# Shaping a minibinder for a bacterial GIY-YIG protein

The target was a bacterial GIY-YIG domain-containing protein. Its binding site spanned strands, helices and loops, with a mix of aromatic, aliphatic and charged side chains.

Target sequence: MSYWVYIITNRPHGTLYVGVTGELERRIWQHKTGALEGFSKRYALKRLVHFEQFREVTSAIDREKRIKGWLRQKKIDLITRTNPLWRDLSEGWYGDKAGP

The starting design was a helical minibinder of 81 residues: GLEEMKKILLKYQLELNEIMKSGEATPETEKLFFDVAFAIDMIERKRDAEENGEEVSEEVEERIKEEAKEAMKAFEEYKAQ

Computed backbone of the complex, before any changes:
Amino acid sequence: MSYWVYIITNRPHGTLYVGVTGELERRIWQHKTGALEGFSKRYALKRLVHFEQFREVTSAIDREKRIKGWLRQKKIDLITRTNPLWRDLSEGWYGDKAGP
Amino acid sequence: GLEEMKKILLKYQLELNEIMKSGEATPETEKLFFDVAFAIDMIERKRDAEENGEEVSEEVEERIKEEAKEAMKAFEEYKAQ
């Protein structure tokens, strides 16, 4: 089993959201579509800008709580160091028509 | 409403946290944990948007309510076993 902590945003240096899941592709699809698609541009968080994989569920939970507690600038620094162009790391995961 | 659902989901999250910490987690309880967390997160996103002056459409609110209800129902069914 794999567990994931991830950060999504609307645009580079934009609104940040930190989450945890056992199924990263399905969860990111949910953020890109479904219930969350109808938010305003500022809160339609569709870009996956950072993720970390864990083998232990408790490690993922602890990491997610830790990152959520960081000041905004520390989250920005993490993203910028690992993904300096703030690319959507899920680009190409879903193809044109099918979700996970 | 959503504030009442959030209170219930937070209570369920505390119970699920104990299961995760105990080492007794199963694929079923892990799924419940992540679905409850996701539902709470969507309610929080709506609240954050509104606190920053963004309107949240009726359609978005209903979708958030549906997700919350499904997560609550799933955990309640788990506990009834």
């Amino acid at each position: 089993m794999s567990y994931w902590v991830y950060i999504i945003t609307n645009r580079p240096h934009g609104t940040l959201y930190v989450g945890v899941t056992g199924e990263l592709e399905r969860r990111i699809w949910q953020h890109k579509t479904g219930a969350l698609e109808g938010f305003s541009k500022r809160y339609a968080l569709k870009r996956l800008v950072h993720f970390e994989q864990f083998r232990e569920v408790t490690s993922a939970i602890d990491r997610e709580k830790r990152i959520k507690g960081w000041l905004r600038q520390k989250k920005i620094d993490l993203i910028t160091r690992t993904n300096p162009l703030w690319r959507d790391l899920s680009e190409g995961w879903y193809g044109d028509k099918a979700g996970p | 409403g959503l504030e009442e659902m959030k209170k219930i989901l937070l209570k369920y999250q505390l119970e699920l946290n104990e299961i995760m910490k105990s080492g007794e987690a199963t694929p079923e309880t892990e799924k419940l944990f992540f679905d409850v967390a996701f539902a709470i997160d969507m309610i929080e996103r709506k609240r954050d948007a509104e606190e920053n002056g963004e309107e949240v459409s009726e359609e978005v609110e209903e979708r958030i309510k549906e997700e919350a209800k499904e997560a609550m129902k799933a955990f309640e069914e788990y506990k009834a076993q």

Each trial made one or more swaps in the best design so far, called the template, and compared the result with it. No binding was measured here, so every structure and outcome is a prediction.

## Trial 1: Asp35 to Tyr

When binder Asp35 was swapped to Tyr, predicted binding fell sharply. The aspartate, on helix 2, had formed a salt bridge with target Arg27, and with tyrosine there the binder could not be placed reliably on the target. Losing the charge, adding a bulky ring, or both may have been responsible. The starting design remained the template.

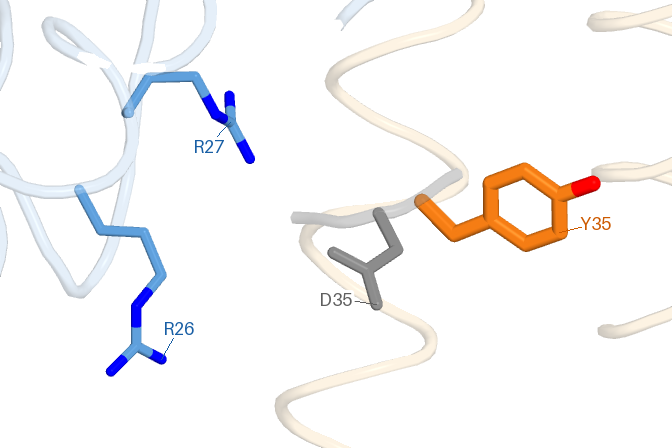
Asp35 to Tyr near target Arg26 and Arg27, with the old side chain in gray, the new one in orange and target residues in blue. Only one of the repeated predictions is pictured each time, with dashes for its possible hydrogen bonds; the text goes by what most predictions agree on, which may be fewer bonds.

## Trial 2: Phe38 to Val

The prediction for Phe38 to Val was much poorer binding. The phenylalanine, also on helix 2, had rested against target Arg27, His31 and Leu36, whereas the variant had no dependable bound arrangement. Valine was probably too short to cover that surface, and its branching close to the backbone suits helices poorly. Phe38 stayed.

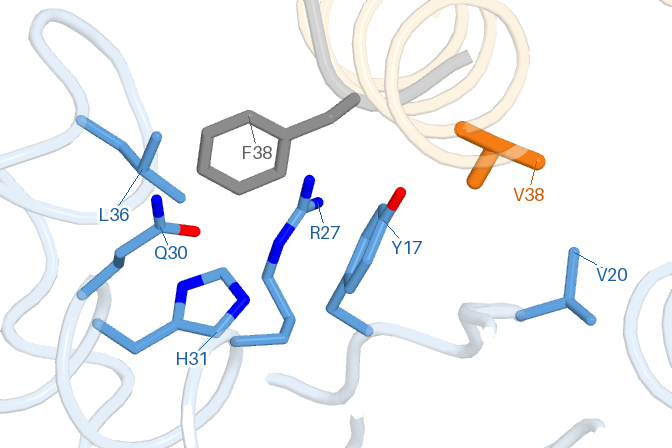
Phe38 to Val among target residues including Arg27, His31 and Leu36.

## Trial 3: Glu30 to Asp

Set against the template, the Glu30 to Asp variant was predicted to bind far more weakly. From helix 2, the glutamate had lain against target Tyr3 and hydrogen bonded to it. No convincing complex emerged with aspartate, which keeps the charge but is one carbon shorter, so reach seemed to matter here. The swap was dropped.

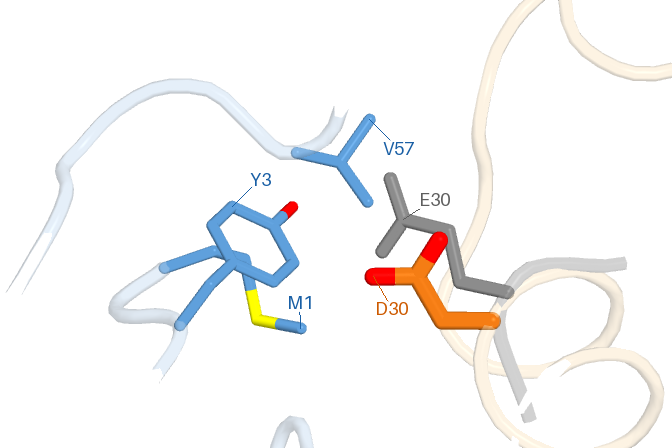
Glu30 to Asp, overlaid on the earlier design's pose, with target Met1, Tyr3 and Val57.

## Trial 4: Phe34 to Leu

The computed binding outlook for Phe34 to Leu was strongly negative. This helix 2 ring had covered target Tyr3, Val20, Thr21 and Gly22, a patch lying mostly on strands. With leucine, the binder's position became uncertain. Both residues are hydrophobic, which suggested that the patch needed a broad, flat ring in particular. The template kept Phe34.

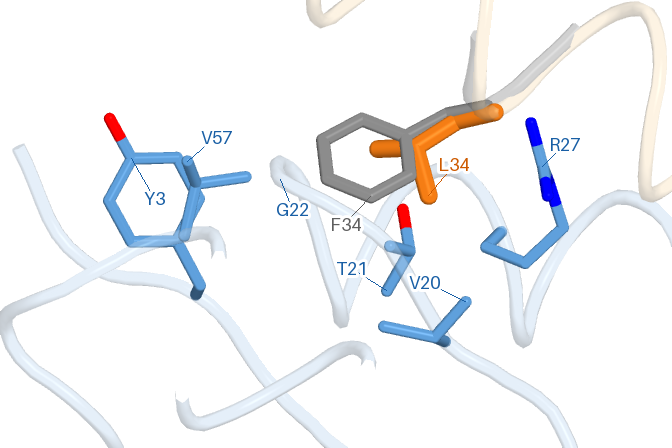
Phe34 to Leu, overlaid on the earlier design's pose, near target Tyr3, Val20, Thr21 and Gly22.

## Trial 5: Asn52 to Asp

The binder bearing Asn52 to Asp outperformed the template in predicted binding. Near the end of helix 2, the asparagine had hydrogen bonded to target Tyr43. Aspartate kept that bond, settled against the tyrosine and added a salt bridge to target Arg42. The likely benefit was a complementary charge with almost no change in shape. This variant became the template.

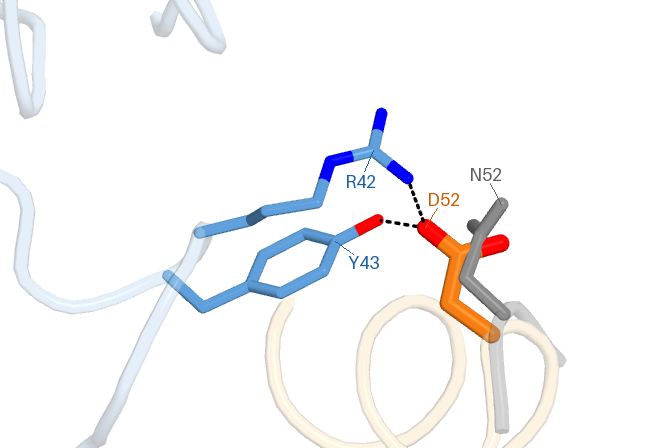
Asn52 to Asp beside target Arg42 and Tyr43.

## Trial 6: Pro27 to Lys

Carrying Pro27 to Lys, the binder was predicted to bind better than the template. Neither residue, early in helix 2, touched the target consistently in this comparison, so the contacts did not explain the gain. Removing proline's backbone constraint may have helped. Lys27 joined Asp52 in the template.

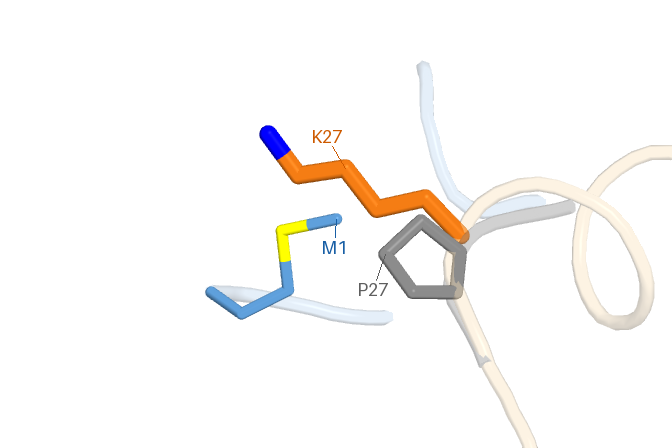
Pro27 to Lys, shown with target Met1.

## Trial 7: Phe38 to Tyr

When Phe38 was swapped to Tyr, modelled binding went down. In this template the phenylalanine touched target Arg27, Gln30 and His31, and tyrosine lost the Gln30 contact. Binder Glu54 also shifted, gaining a hydrogen bond to target Ser40 while losing its contact with Lys41 and its bond to the Arg42 backbone.

The penalty was milder than valine's, suggesting that a ring suited this spot but the extra hydroxyl disturbed the fit. Phe38 was retained.

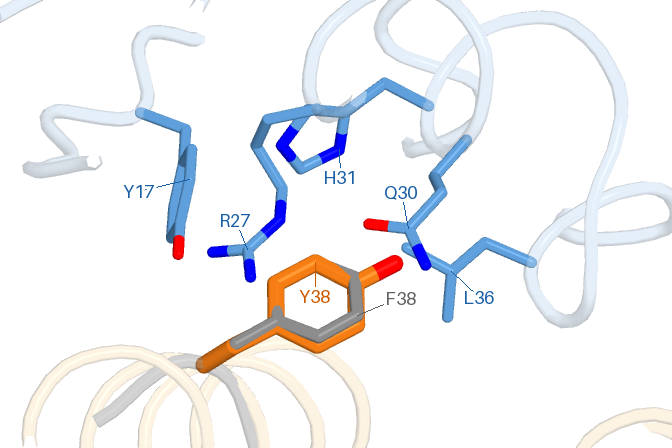
Phe38 to Tyr with target Tyr17, Arg27, Gln30, His31 and Leu36.

## Trial 8: Phe38 to Val, Glu54 to Tyr and Arg63 to Tyr

Together, Phe38 to Val, Glu54 to Tyr and Arg63 to Tyr were predicted to make binding much worse. Binder Phe38 had met target Arg27, Gln30 and His31. Glu54, in a binder loop, had touched target Lys41 and Tyr43 and bonded to the Arg42 backbone, while Arg63 on helix 3 had leaned on target Ala35.

The variant could not be positioned with confidence. Val38 had been very damaging alone and could account for this, leaving the tyrosines' effects unknown. None of the swaps was kept.

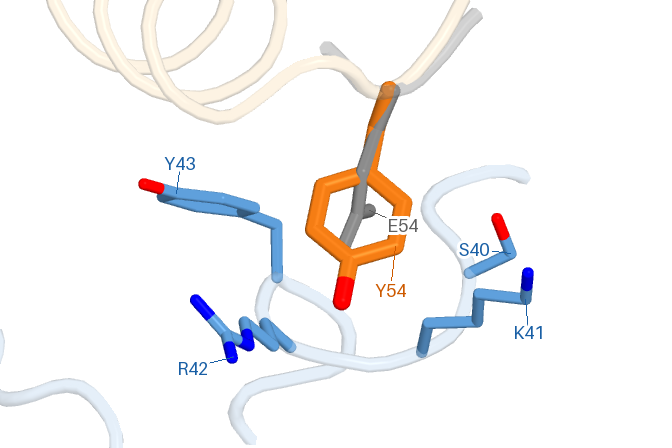
Glu54 to Tyr, overlaid on the earlier design's pose, with target Ser40, Lys41, Arg42 and Tyr43.

## Trial 9: Met42 to Leu

Compared with the template, the Met42 to Leu variant was expected to bind more tightly. The methionine on helix 2 had touched target Tyr17 and Leu36. Leucine kept only the Leu36 contact, while binder Glu59 newly met target Ala35. A compact, less flexible hydrophobic side chain may have let the surfaces settle together better. Leu42 was carried forward.

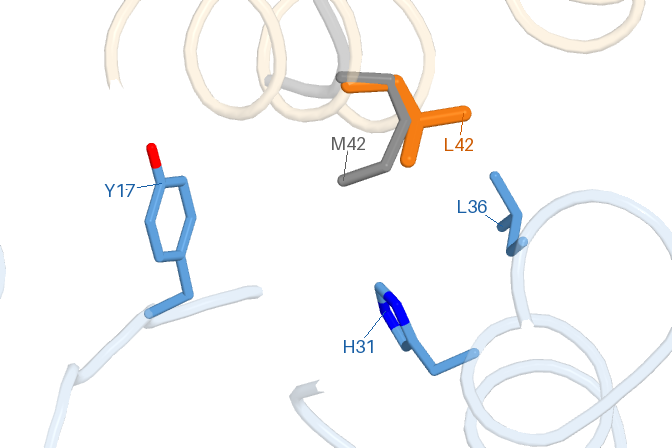
Met42 to Leu near target Tyr17, His31 and Leu36.

## Trial 10: Lys27 to Glu, Phe33 to Arg and Val60 to Glu

For Lys27 to Glu, Phe33 to Arg and Val60 to Glu combined, the predicted outlook was very poor. In the template, Lys27 now rested on target Met1, Phe33 on target Ile61, and Val60, from helix 3, on target Gly38 and Phe39.

No trustworthy complex was found for the variant. Putting charges against nonpolar surfaces was a plausible cause, though no single swap could be blamed. The template was unchanged.

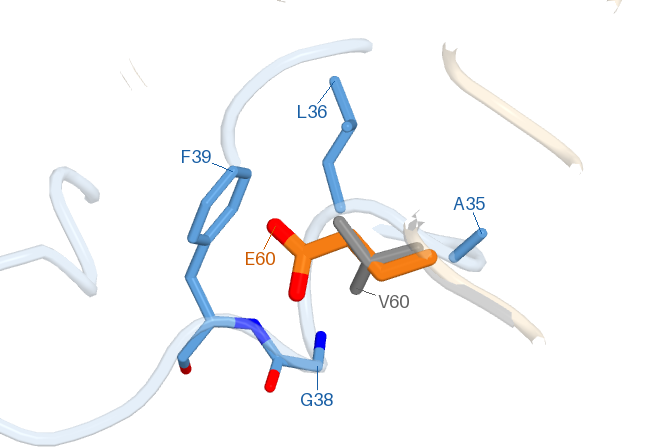
Val60 to Glu, overlaid on the earlier design's pose, with target Ala35, Leu36, Gly38 and Phe39.

## Trial 11: Asp41 to Met

With Asp41 swapped to Met, computed binding dropped steeply. The aspartate, midway along helix 2, had formed a salt bridge with target Lys68 while sitting close to the like-charged target Glu64. Methionine left the binding mode unresolved. The salt bridge was apparently worth more than any relief from repulsion, and Asp41 stayed.

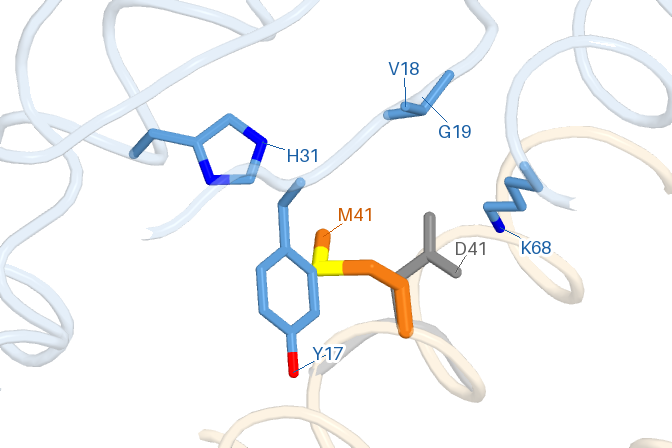
Asp41 to Met, overlaid on the earlier design's pose, near target Tyr17, His31 and Lys68.

## Trial 12: Asp48 to Asn, Glu54 to Ala and Arg63 to Asn

The prediction for Asp48 to Asn, Glu54 to Ala and Arg63 to Asn was far weaker binding. Asp48, on helix 2, had hydrogen bonded to target Tyr17 and held target Tyr43 through packing and a backbone hydrogen bond. Asn48 made no lasting contact. Binder Ala54 still touched Tyr43 but lost target Lys41 and Arg42, while Asn63 stayed against target Ala35.

Elsewhere, binder Asn17 lost its hydrogen bond to target Lys65, binder Arg45 left target Phe39, and binder Asp41 moved away from target Glu64. A looser grip around the Tyr43 loop probably contributed, although the swaps were not tested separately. All were discarded.

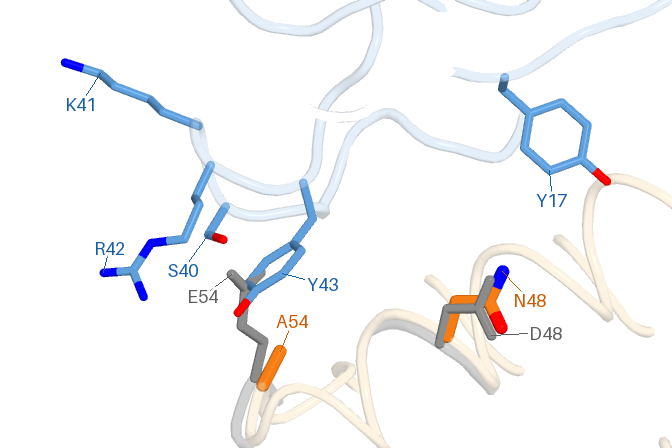
Glu54 to Ala and Asp48 to Asn with target Tyr17 and Ser40 through Tyr43.

## Trial 13: Glu44 to Trp

Next to the template, the Glu44 to Trp variant was predicted to bind more weakly. Glu44, on helix 2, had made a backbone hydrogen bond to target Tyr17, and tryptophan had no consistent contact. Its bulk may have shifted the local fit enough to break that bond. The template kept Glu44.

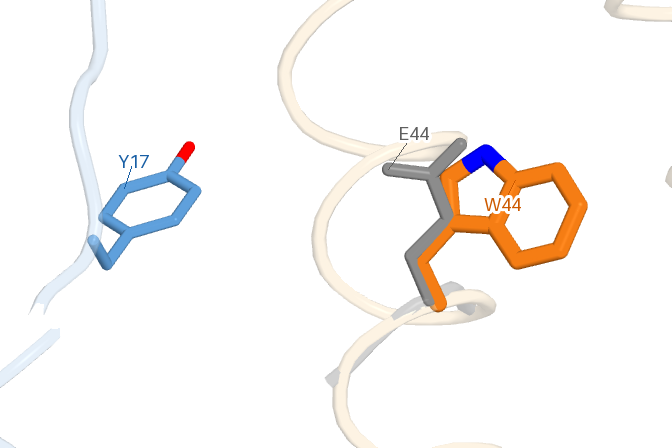
Glu44 to Trp beside target Tyr17.

## Trial 14: Lys27 to Met

The modelled outlook for Lys27 to Met was roughly neutral. Both long side chains lay against target Met1, so the positive charge seemed dispensable. That fitted the idea that the earlier gain here came from removing proline, without proving it. Lys27 remained.

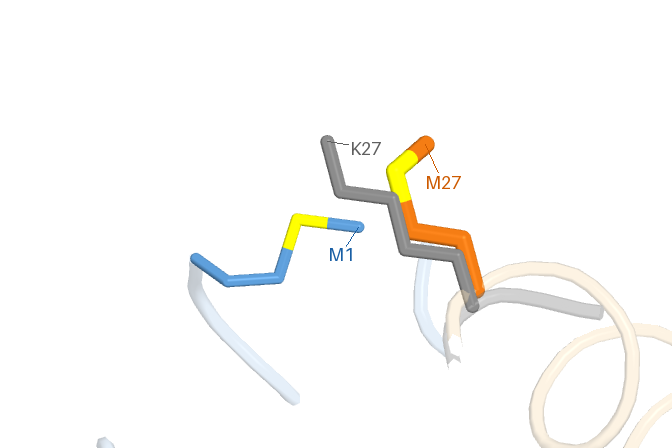
Lys27 to Met beside target Met1.

## Trial 15: Met20 to Arg

The binder bearing Met20 to Arg fell far short of the template in predicted binding. From helix 1, the methionine had nestled against target Val57 and Ile61, and the arginine variant found no reliable placement. This hydrophobic patch probably could not accommodate a large charged group. The swap was dropped.

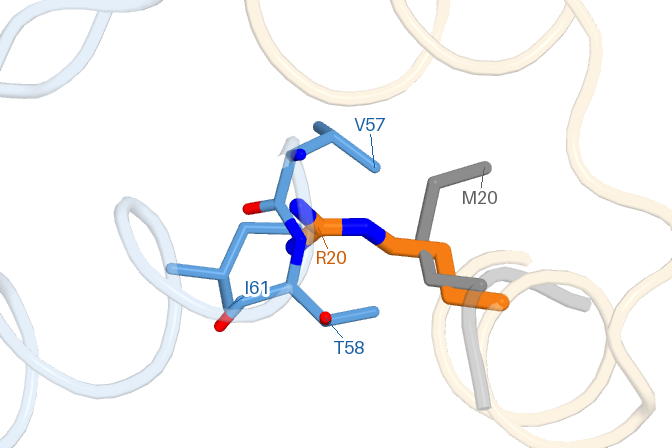
Met20 to Arg, overlaid on the earlier design's pose, with target Val57, Thr58 and Ile61.

## Trial 16: Met20 to Leu, Lys21 to Arg and Phe33 to Tyr

Carrying Met20 to Leu, Lys21 to Arg and Phe33 to Tyr, the binder was predicted to bind better than the template. Leu20 only grazed target Val57, Thr58 and Ile61, a lighter touch than methionine's, and Tyr33 preserved the ring's contact with Ile61. On helix 1, Lys21 had sat near the like-charged target Lys65. Arg21 did too, but also touched target Thr58 and formed a salt bridge with target Asp62. Binder Asn17 lost its hydrogen bond to Lys65.

The new salt bridge was a plausible contributor, but the gain could only be assigned to the group. All three swaps were kept.

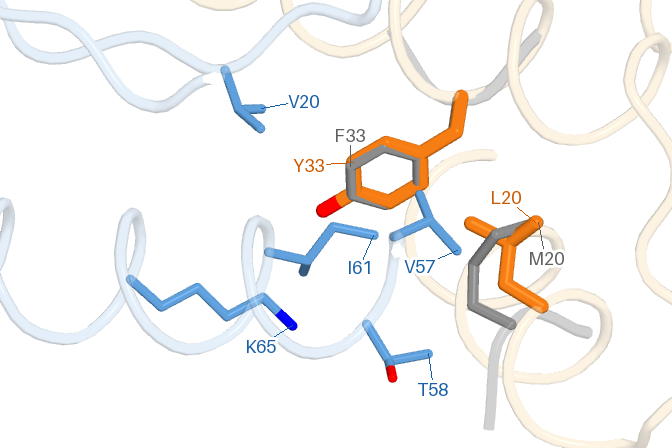
Met20 to Leu and Phe33 to Tyr near target Val57, Thr58, Ile61 and Lys65.

## The final design

The best design came from trial 16 and combined Met20 to Leu, Lys21 to Arg, Pro27 to Lys, Phe33 to Tyr, Met42 to Leu and Asn52 to Asp. It was predicted to bind far better than the start, with a confidently modelled interface.

Final sequence: GLEEMKKILLKYQLELNEILRSGEATKETEKLYFDVAFAIDLIERKRDAEEDGEEVSEEVEERIKEEAKEAMKAFEEYKAQ

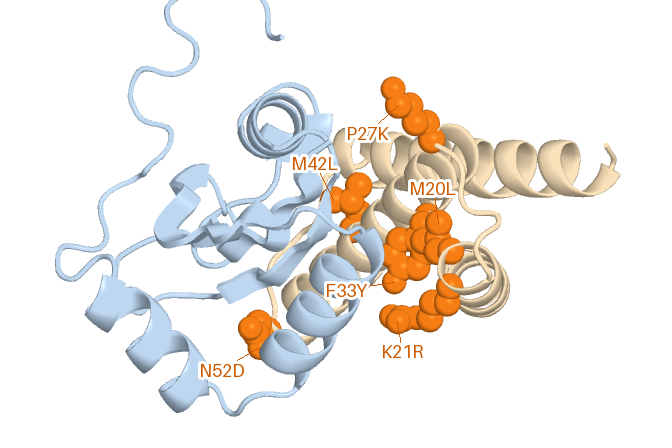
The final complex, with the target in pale blue, the binder in pale orange and side chains that differ from the start as orange spheres.

## What this target wants from a binder

The predictions favored an interface carried by binder helix 2. Phenylalanine was preferred at position 34, over target Tyr3 and Val20 through Gly22, and at 38, against target Arg27, Gln30 and His31. Well-placed acids accompanied those rings: Glu30 reaching target Tyr3, Asp41 paired with target Lys68, Asp52 with target Arg42, and Asp35, which met target Arg27 in the starting design.

They also favored preserving the network that binder Glu44, Arg45, Asp48 and Glu54 formed around target Tyr17 and Tyr43, and placing leucine at 42 against target Leu36. Near target Ile61, the preferred combination was a nonpolar residue at binder position 20 and an aromatic one at 33, with Arg21 reaching target Asp62. Binder position 27 accepted lysine or methionine.

The predictions argued against shrinking either key phenylalanine, adding a hydroxyl at 38, shortening Glu30, replacing salt-bridging aspartates with larger neutral residues, putting tryptophan at 44, or pointing a charge into the target's Val57 and Ile61 patch from position 20.